# Substitutions in a nanobody against an Actinomycetes lipoprotein

The target is an Actinomycetes lipoprotein, or possibly one domain of it: MAKILTHPAAAAALLAALAVSAPATASAAPADTSSAATSCYGGAVTVSYGDAVEFGPYTTTSRCADINLRMISGDAEFVWACVKFVRVGECNYWTKVGRSWKTIATDVKDGSKFTMPLGVDLEGASARVQIAF

Starting nanobody, numbered sequentially along the chain: EVQLVESGGGLVQAGGSLRLSCVASGITSTSILAAWYRQPPGNERDWVATILGSIAHYADSVKGRFTVSRDNAKNTLYLQMNSLEPEDTATYYCWDHENKIWGQGTLVTVSS

A model of the two together, with the target as the first chain:
């Protein structure tokens, strides 16, 4: 049966570290203590579509200039998301998001409270996503 | 050619109800993402509700009072509006995201 050649485990780790400076970041947040420095994507939260259909509330931070989203697993090909700032109570706009990080809200002031309505492109599909704010 | 036609608008007293319809024509299947917006007189167009597949999302101002649904066999999107208030007075538009088209709008006037 499979598979596969995950021979150089060290190489996989180096690849993840090198993604810190590239748009295709896969750098996992350090799973260390709360005193560790946290980058924008390294501070992402993970949620699963189906546990709810609207996530949050969250509060934006100085770690990210924008609110960003990517799908990390599931049988959906894409997800759709909007940002609903609590102060306004309305979706900004719906953004189609795949497995690469994509900005779903720009010009976000730090400390803004928001929720994220979420949907999938395929009825009944699953999706796990990361939200960076 | 794809067209969206809203209907069901009119004059209603506060506390009343209306059901809007948006019929899509010229397509073989509806977009998975469709929405209702409204434009109050002299104001910008505001988001009201979105339906994504079978799941609906609402603006906070209408949640609990408005219900979006659709009938895919009829290519029709509905907006059931209950407990209407004068602030709900607007031209209501449907939006089909995949085809990037608006309907012509239907005017809803809620009198006190």
């Amino acid at each position: 049966m499979a598979k596969i050649l995950t021979h150089p485990a060290a190489a996989a780790a180096l690849l993840a570290a090198l993604a810190v400076s590239a748009p295709a970041t896969a750098s996992a947040a350090p799973a260390d203590t709360s005193s560790a420095a946290t980058s924008c994507y390294g501070g992402a939260v993970t949620v699963s579509y189906g546990d709810a259909v609207e996530f949050g509330p969250y509060t934006t931070t100085s770690r990210c200039a924008d609110i960003n989203l990517r799908m990390i697993s599931g049988d959906a090909e894409f997800v759709w998301a909007c940002v609903k700032f609590v102060r306004v109570g309305e979706c900004n706009y719906w953004t189609k998001v795949g497995r690469s990080w994509k900005t779903i809200a720009t010009d976000v002031k730090d400390g803004s409270k928001f929720t994220m309505p979420l949907g999938v492109d395929l009825e009944g599909a699953s999706a796990r996503v990361q939200i960076a704010f | 050619e794809v067209q969206l036609v809203e209907s069901g608008g009119g004059l209603v007293q506060a506390g009343g109800s209306l059901r809007l319809s948006c019929v899509a024509s010229g397509i073989t299947s509806t977009s998975i993402l469709a929405a209702w917006y409204r434009q109050p007189p002299g104001n910008e167009r505001d988001w009201v509700a979105t339906i994504l597949g079978s799941i609906a999302h609402y603006a906070d101002s209408v949640k609990g009072r408005f219900t979006v649904s659709r009938d895919n066999a009829k290519n029709t999107l509905y907006l059931q509006m209950n407990s209407l208030e004068p602030e709900d007075t607007a031209t209501y538009y449907c939006w089909d995201h995949e085809n990037k088209i608006w309907g012509q709008g239907t005017l809803v006037t809620v009198s006190s």

All structures and binding effects here are computed estimates that only experiments could confirm.

## Step 1: His57→Phe

The binder's His57, in CDR2, lay against the target's Val53, Trp94 and Pro117 and hydrogen-bonded to the backbone of target Leu118. Phenylalanine probably left the binder holding on less tightly, so the starting design remained the parent. The new ring kept the packing, and binder Leu52 reached target Gly119, but the hydrogen bond disappeared, which may explain the decline.

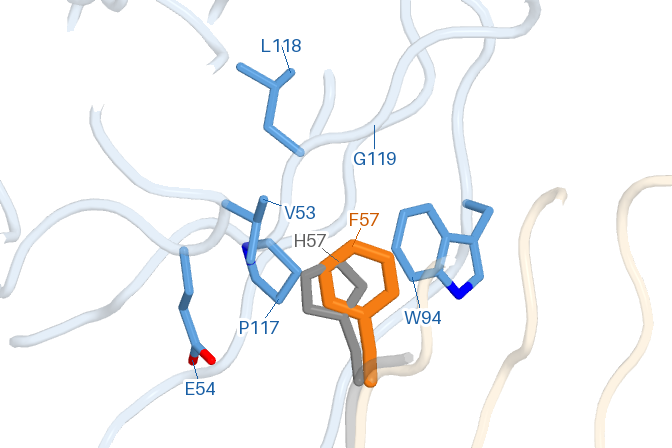
His57→Phe near target Val53, Trp94, Pro117 and Leu118, with the old side chain gray, the new one orange and target residues blue. These views use one predicted model apiece and draw its polar contacts as dashes; the discussion ignores those that don't recur across predictions.

## Step 2: Leu33→Tyr

Leu33, in CDR1, rested on the target's Trp80 and Trp94. Following this substitution, predicted binding was severely impaired. The variant could not be placed reliably on the target; perhaps a long, rigid ring did not fit against the tryptophans as leucine had.

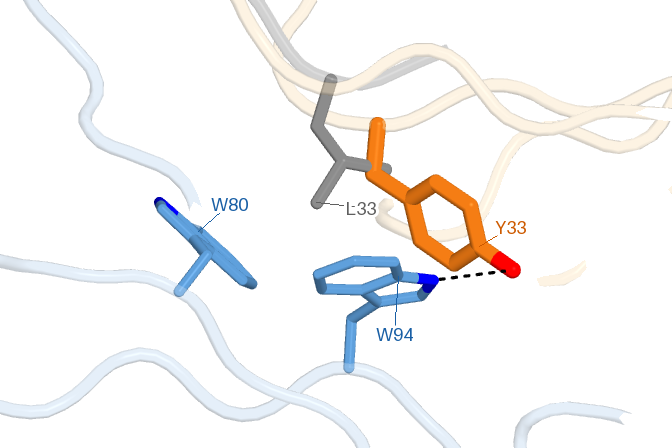
Leu33→Tyr with target Trp80 and Trp94.

## Step 3: Thr50→Ile

Thr50, in CDR2, both touched and hydrogen-bonded to target Trp94. The isoleucine variant had far lower predicted affinity than the parent. No dependable binding geometry emerged. Isoleucine keeps threonine's branching but is larger and lacks the hydroxyl, so either size or lost polarity could have been responsible.

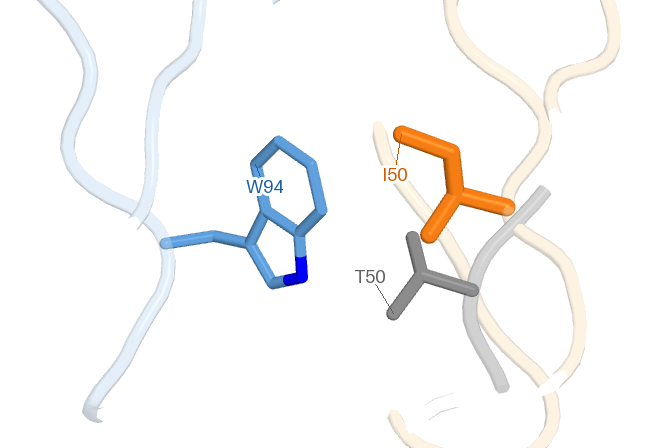
Thr50→Ile beside target Trp94.

## Step 4: Ala59→Leu

Ala59, in CDR2, only grazed the target's Gly89 and Glu90. Leucine probably loosened binding. It did settle against Glu90, but a greasy side chain is a poor partner for a carboxylate and may have hindered its hydration.

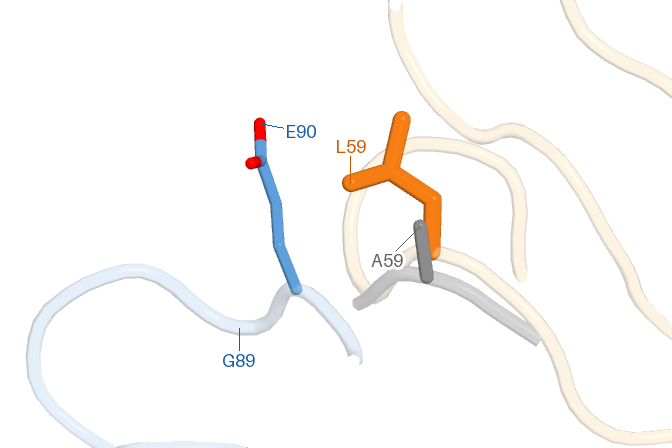
Ala59→Leu near target Gly89 and Glu90.

## Step 5: Thr50→Leu

This step again replaced the threonine hydrogen-bonded to target Trp94. With leucine there, the modelled complex showed greatly impaired binding. Its arrangement was again uncertain. Moving the branch farther from the backbone did not help, which suggests that isoleucine's particular shape was not the whole problem.

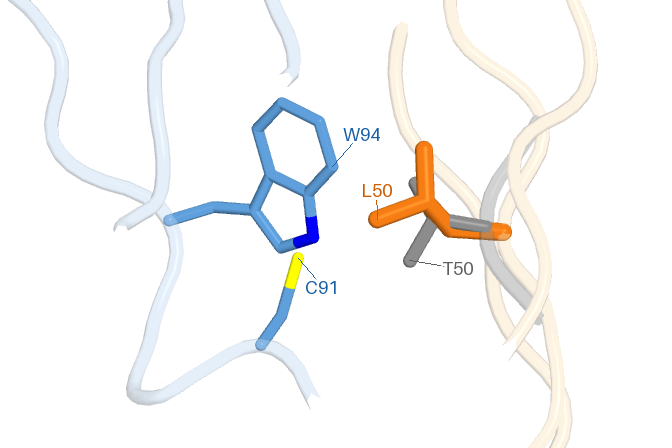
Thr50→Leu, overlaid on the parent's pose, with target Cys91 and Trp94.

## Step 6: Lys100→Glu

Lys100, in CDR3, had no lasting contact with the target. Predicted affinity was higher for the glutamate variant, which became the parent.

Glu100 made no lasting contact either. Binder Leu52 gained packing on target Gly119, but that had also happened in step 1 without a net benefit. The charge reversal may have acted indirectly on the CDR3 loop; the contacts do not settle it.

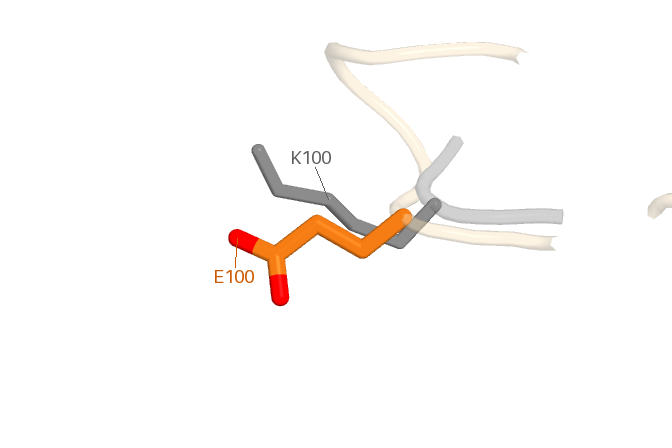
Lys100→Glu, with no target residue near enough to be drawn.

## Step 7: His57→Phe, with Glu100 present

In the new parent, His57 still lay against target Val53, Trp94 and Pro117, but showed no hydrogen bond to Leu118. This time phenylalanine probably left binding about as tight, and it was not adopted. It preserved the packing. With no hydrogen bond to lose, one aromatic ring could apparently stand in for another.

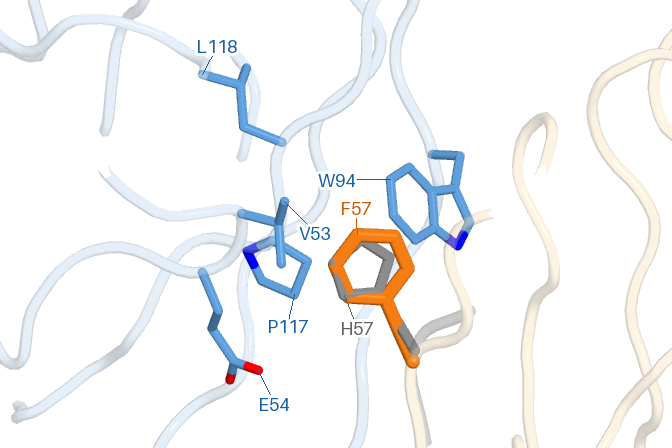
His57→Phe among target Val53, Trp94, Pro117 and Leu118.

## Step 8: Ser54→Arg

Ser54, in CDR2, hydrogen-bonded to target Glu123 through its backbone and side chain. After the switch to arginine, computed binding was essentially unchanged, and the parent stayed. Arg54 leaned on Glu123 and formed a salt bridge with it, while binder Leu52 lost touch with target Gly119. Competition from water may have limited the value of the charge pair.

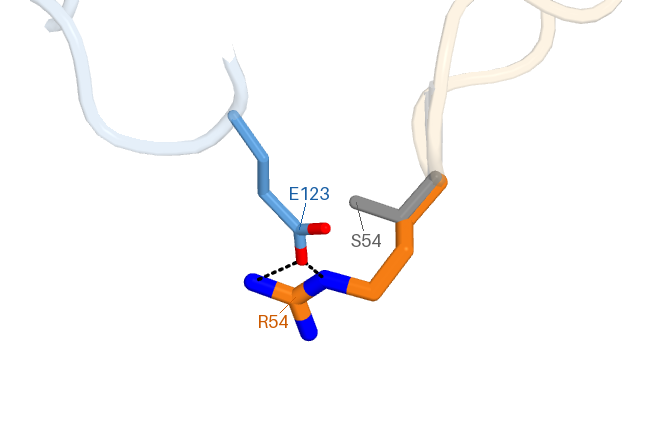
Ser54→Arg beside target Glu123.

## Step 9: Thr50→Met

Methionine replaced the binder's small, polar partner for target Trp94. This variant's predicted affinity fell below the parent's.

Met50 touched Trp94 without a hydrogen bond, and the surrounding interface shifted. Binder Trp47 gained contact with Trp94, and binder Glu98 formed a salt bridge with target Lys96. Meanwhile, the binder's Ile32 left target Asp121, its Leu33 left Trp94, and its Tyr58 lost a backbone hydrogen bond to target Lys84. Flexibility may have let methionine fit more easily than isoleucine or leucine, though at its neighbors' expense.

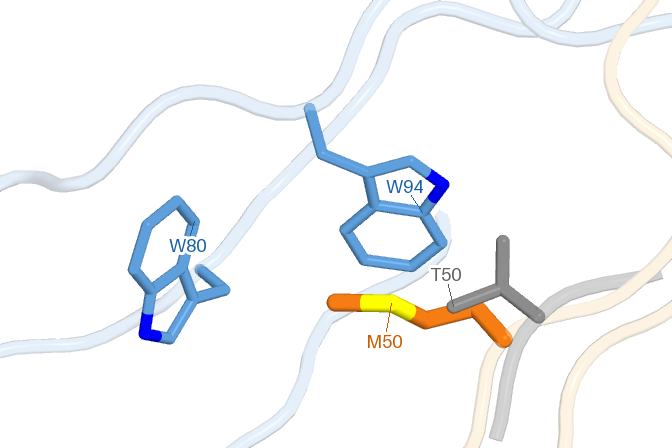
Thr50→Met with target Trp80 and Trp94.

## Step 10: Ile32→Trp

Ile32, in CDR1, sat against target Asp121. Tryptophan probably left the binder gripping the target far less tightly. It found no persistent contact, and its bulky indole may have been hard to accommodate.

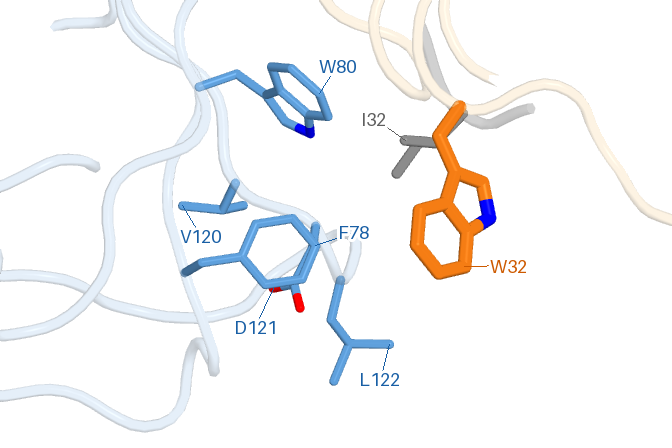
Ile32→Trp near target Phe78, Trp80, Asp121 and Leu122.

## Step 11: Thr30→Leu

Thr30, also in CDR1, made no consistent contact with the target. Following its replacement by leucine, the complex showed weaker predicted binding. Leu30 did not engage the target either, so the contacts offer no explanation.

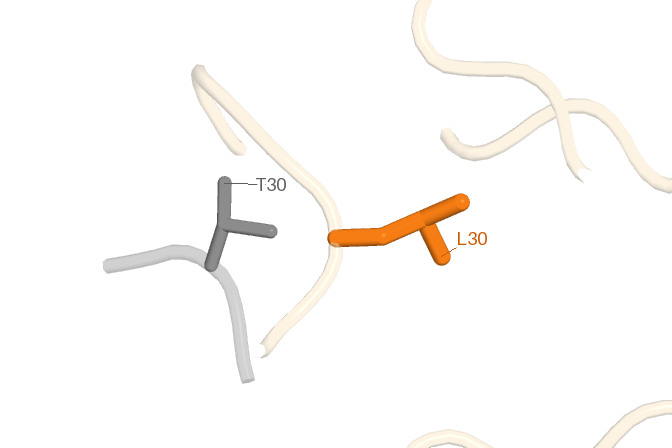
Thr30→Leu, with no target residue within drawing range.

## Step 12: Ile32→His

Histidine took the place of the isoleucine resting on target Asp121. Predicted affinity was similar to the parent's, and Ile32 was retained. Like tryptophan, histidine lost the Asp121 contact. That contact therefore seemed dispensable, making bulk the likelier cause of the drop in step 10.

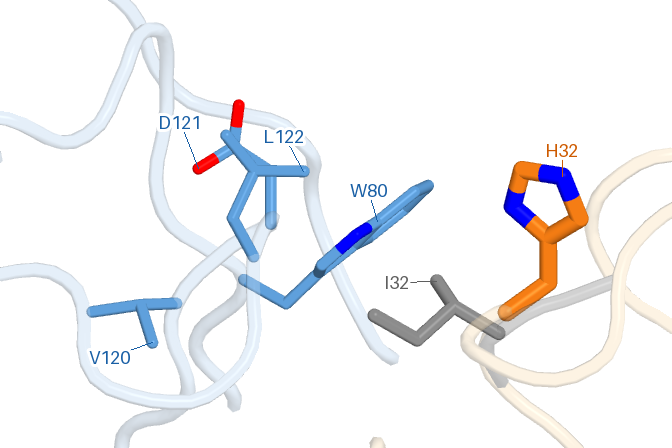
Ile32→His near target Trp80, Val120, Asp121 and Leu122.

## Step 13: Thr50→Phe

Here an aromatic ring replaced the threonine that packed against and hydrogen-bonded to target Trp94. It probably weakened binding drastically. No credible bound arrangement was found. Every replacement at this position had added bulk and removed the hydroxyl, so the two effects could not be separated.

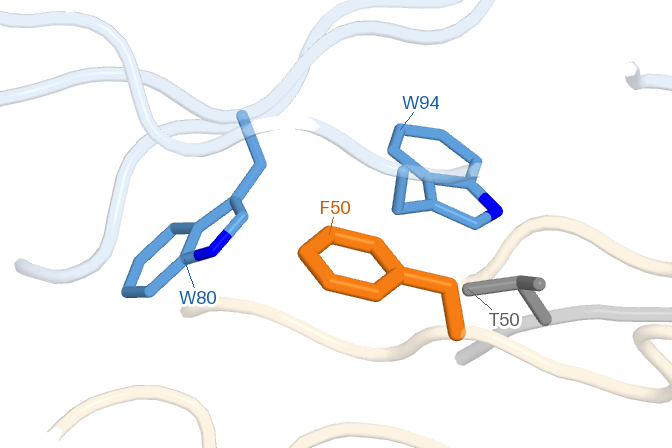
Thr50→Phe with target Trp80 and Trp94.

## Step 14: His57→Val

The parent's His57 spanned target Val53, Trp94 and Pro117. With valine in its place, modelled binding deteriorated sharply. Val57 kept Trp94 and Pro117 but no longer reached Val53, and a new contact between binder Ile55 and target Tyr49 did not compensate. Since phenylalanine had been tolerated in this same parent, the site seemed to need a broad, flat ring.

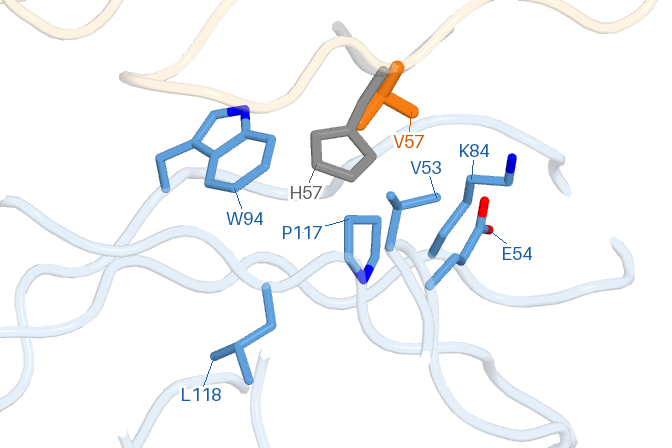
His57→Val among target Val53, Trp94, Pro117 and Leu118.

## Step 15: Ser54→Gly

This substitution removed the side chain of the serine bonded to target Glu123. The variant's expected affinity was about equal to the parent's, and it was not taken forward. Gly54 had no stable target contact, suggesting that serine's hydrogen bonds contributed little overall.

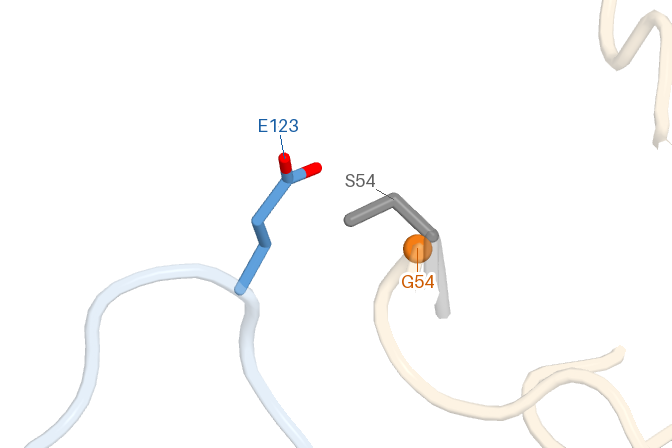
Ser54→Gly beside target Glu123.

## Step 16: Leu52→Ile

Leu52, in CDR2, nestled against the target's Trp80, Trp94 and Gly119. Isoleucine probably tightened binding, and this variant became the parent, carrying Glu100 with it. Ile52 touched the same residues, so the contacts alone do not explain the gain. Branching nearer the backbone may have given a snugger fit or steadied the loop.

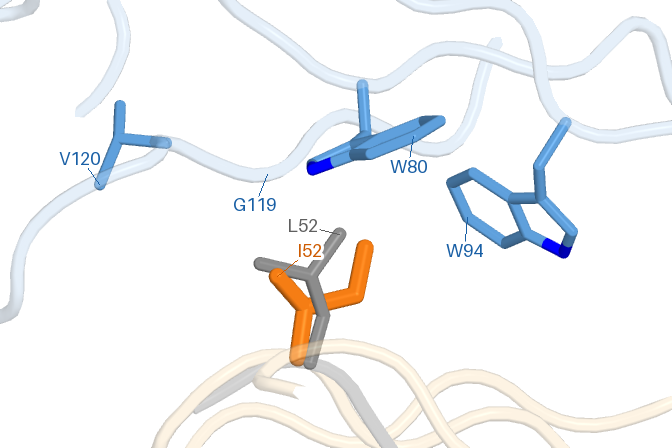
Leu52→Ile with target Trp80, Trp94, Gly119 and Val120.

## Step 17: Leu33→Gln

Leu33 supplied hydrophobic packing against target Trp80 and Trp94. Once it became glutamine, the complex showed much poorer predicted binding. As with tyrosine, the bound position could not be established. Glutamine is near leucine in size but polar, so together the variants suggested a need for a compact, nonpolar side chain.

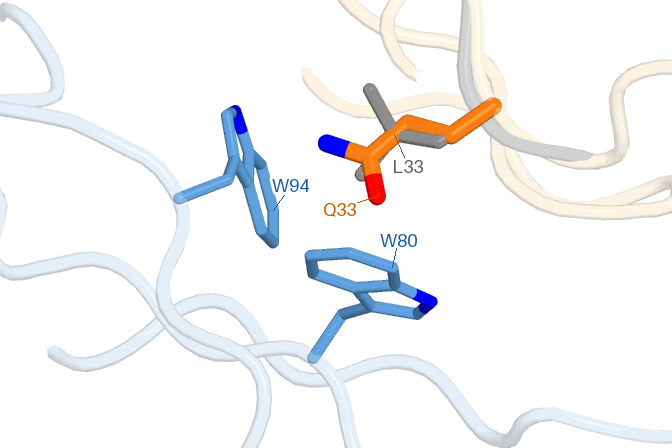
Leu33→Gln, overlaid on the parent's pose, with target Trp80 and Trp94.

## Step 18: Ser54→Ala

Alanine removed just the hydroxyl from the serine facing target Glu123. Computed affinity stayed close to the parent's, and serine was kept. Ala54 merely brushed Glu123. Together with arginine and glycine, this pointed to a permissive position.

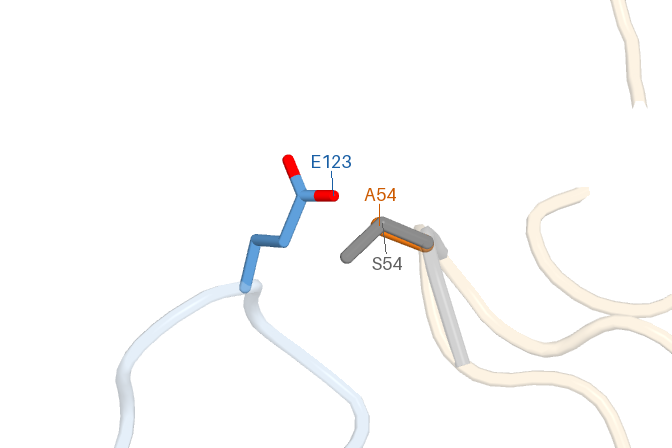
Ser54→Ala beside target Glu123.

## What this target wants from a binder

The best design combined Lys100→Glu and Leu52→Ile and was predicted to bind far better than the starting nanobody, with a confidently modelled interface.

Final sequence: EVQLVESGGGLVQAGGSLRLSCVASGITSTSILAAWYRQPPGNERDWVATIIGSIAHYADSVKGRFTVSRDNAKNTLYLQMNSLEPEDTATYYCWDHENEIWGQGTLVTVSS

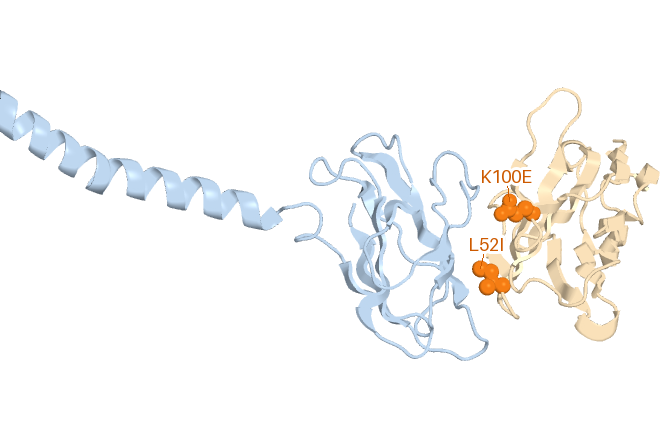
The final complex, with the target pale blue, the binder pale orange and the substituted side chains as orange spheres.

The predictions favor a close fit around the target's Trp80 and Trp94. On the binder, that means leucine at 33, isoleucine over leucine at 52, and the small, hydrogen-bonding threonine at 50. Position 57 wants a ring that covers target Val53, Trp94 and Pro117. Histidine there can also hydrogen-bond to the backbone of target Leu118, as it did in the final model.

The binder's Trp47, Ile55, Tyr58, Asp60 and His97 also contacted the target, including a salt bridge from Asp60 to target Lys84, but their importance was untested. Position 54 tolerated varied side chains, and glutamate was favored over lysine at 100 despite making no steady contact.

The predictions argue against larger hydrophobic residues at binder position 50, tyrosine or glutamine at 33, valine at 57, tryptophan at 32, and leucine at 30 or 59. Extra contacts alone were a poor guide, since neither retained substitution gave its own side chain a new partner on the target.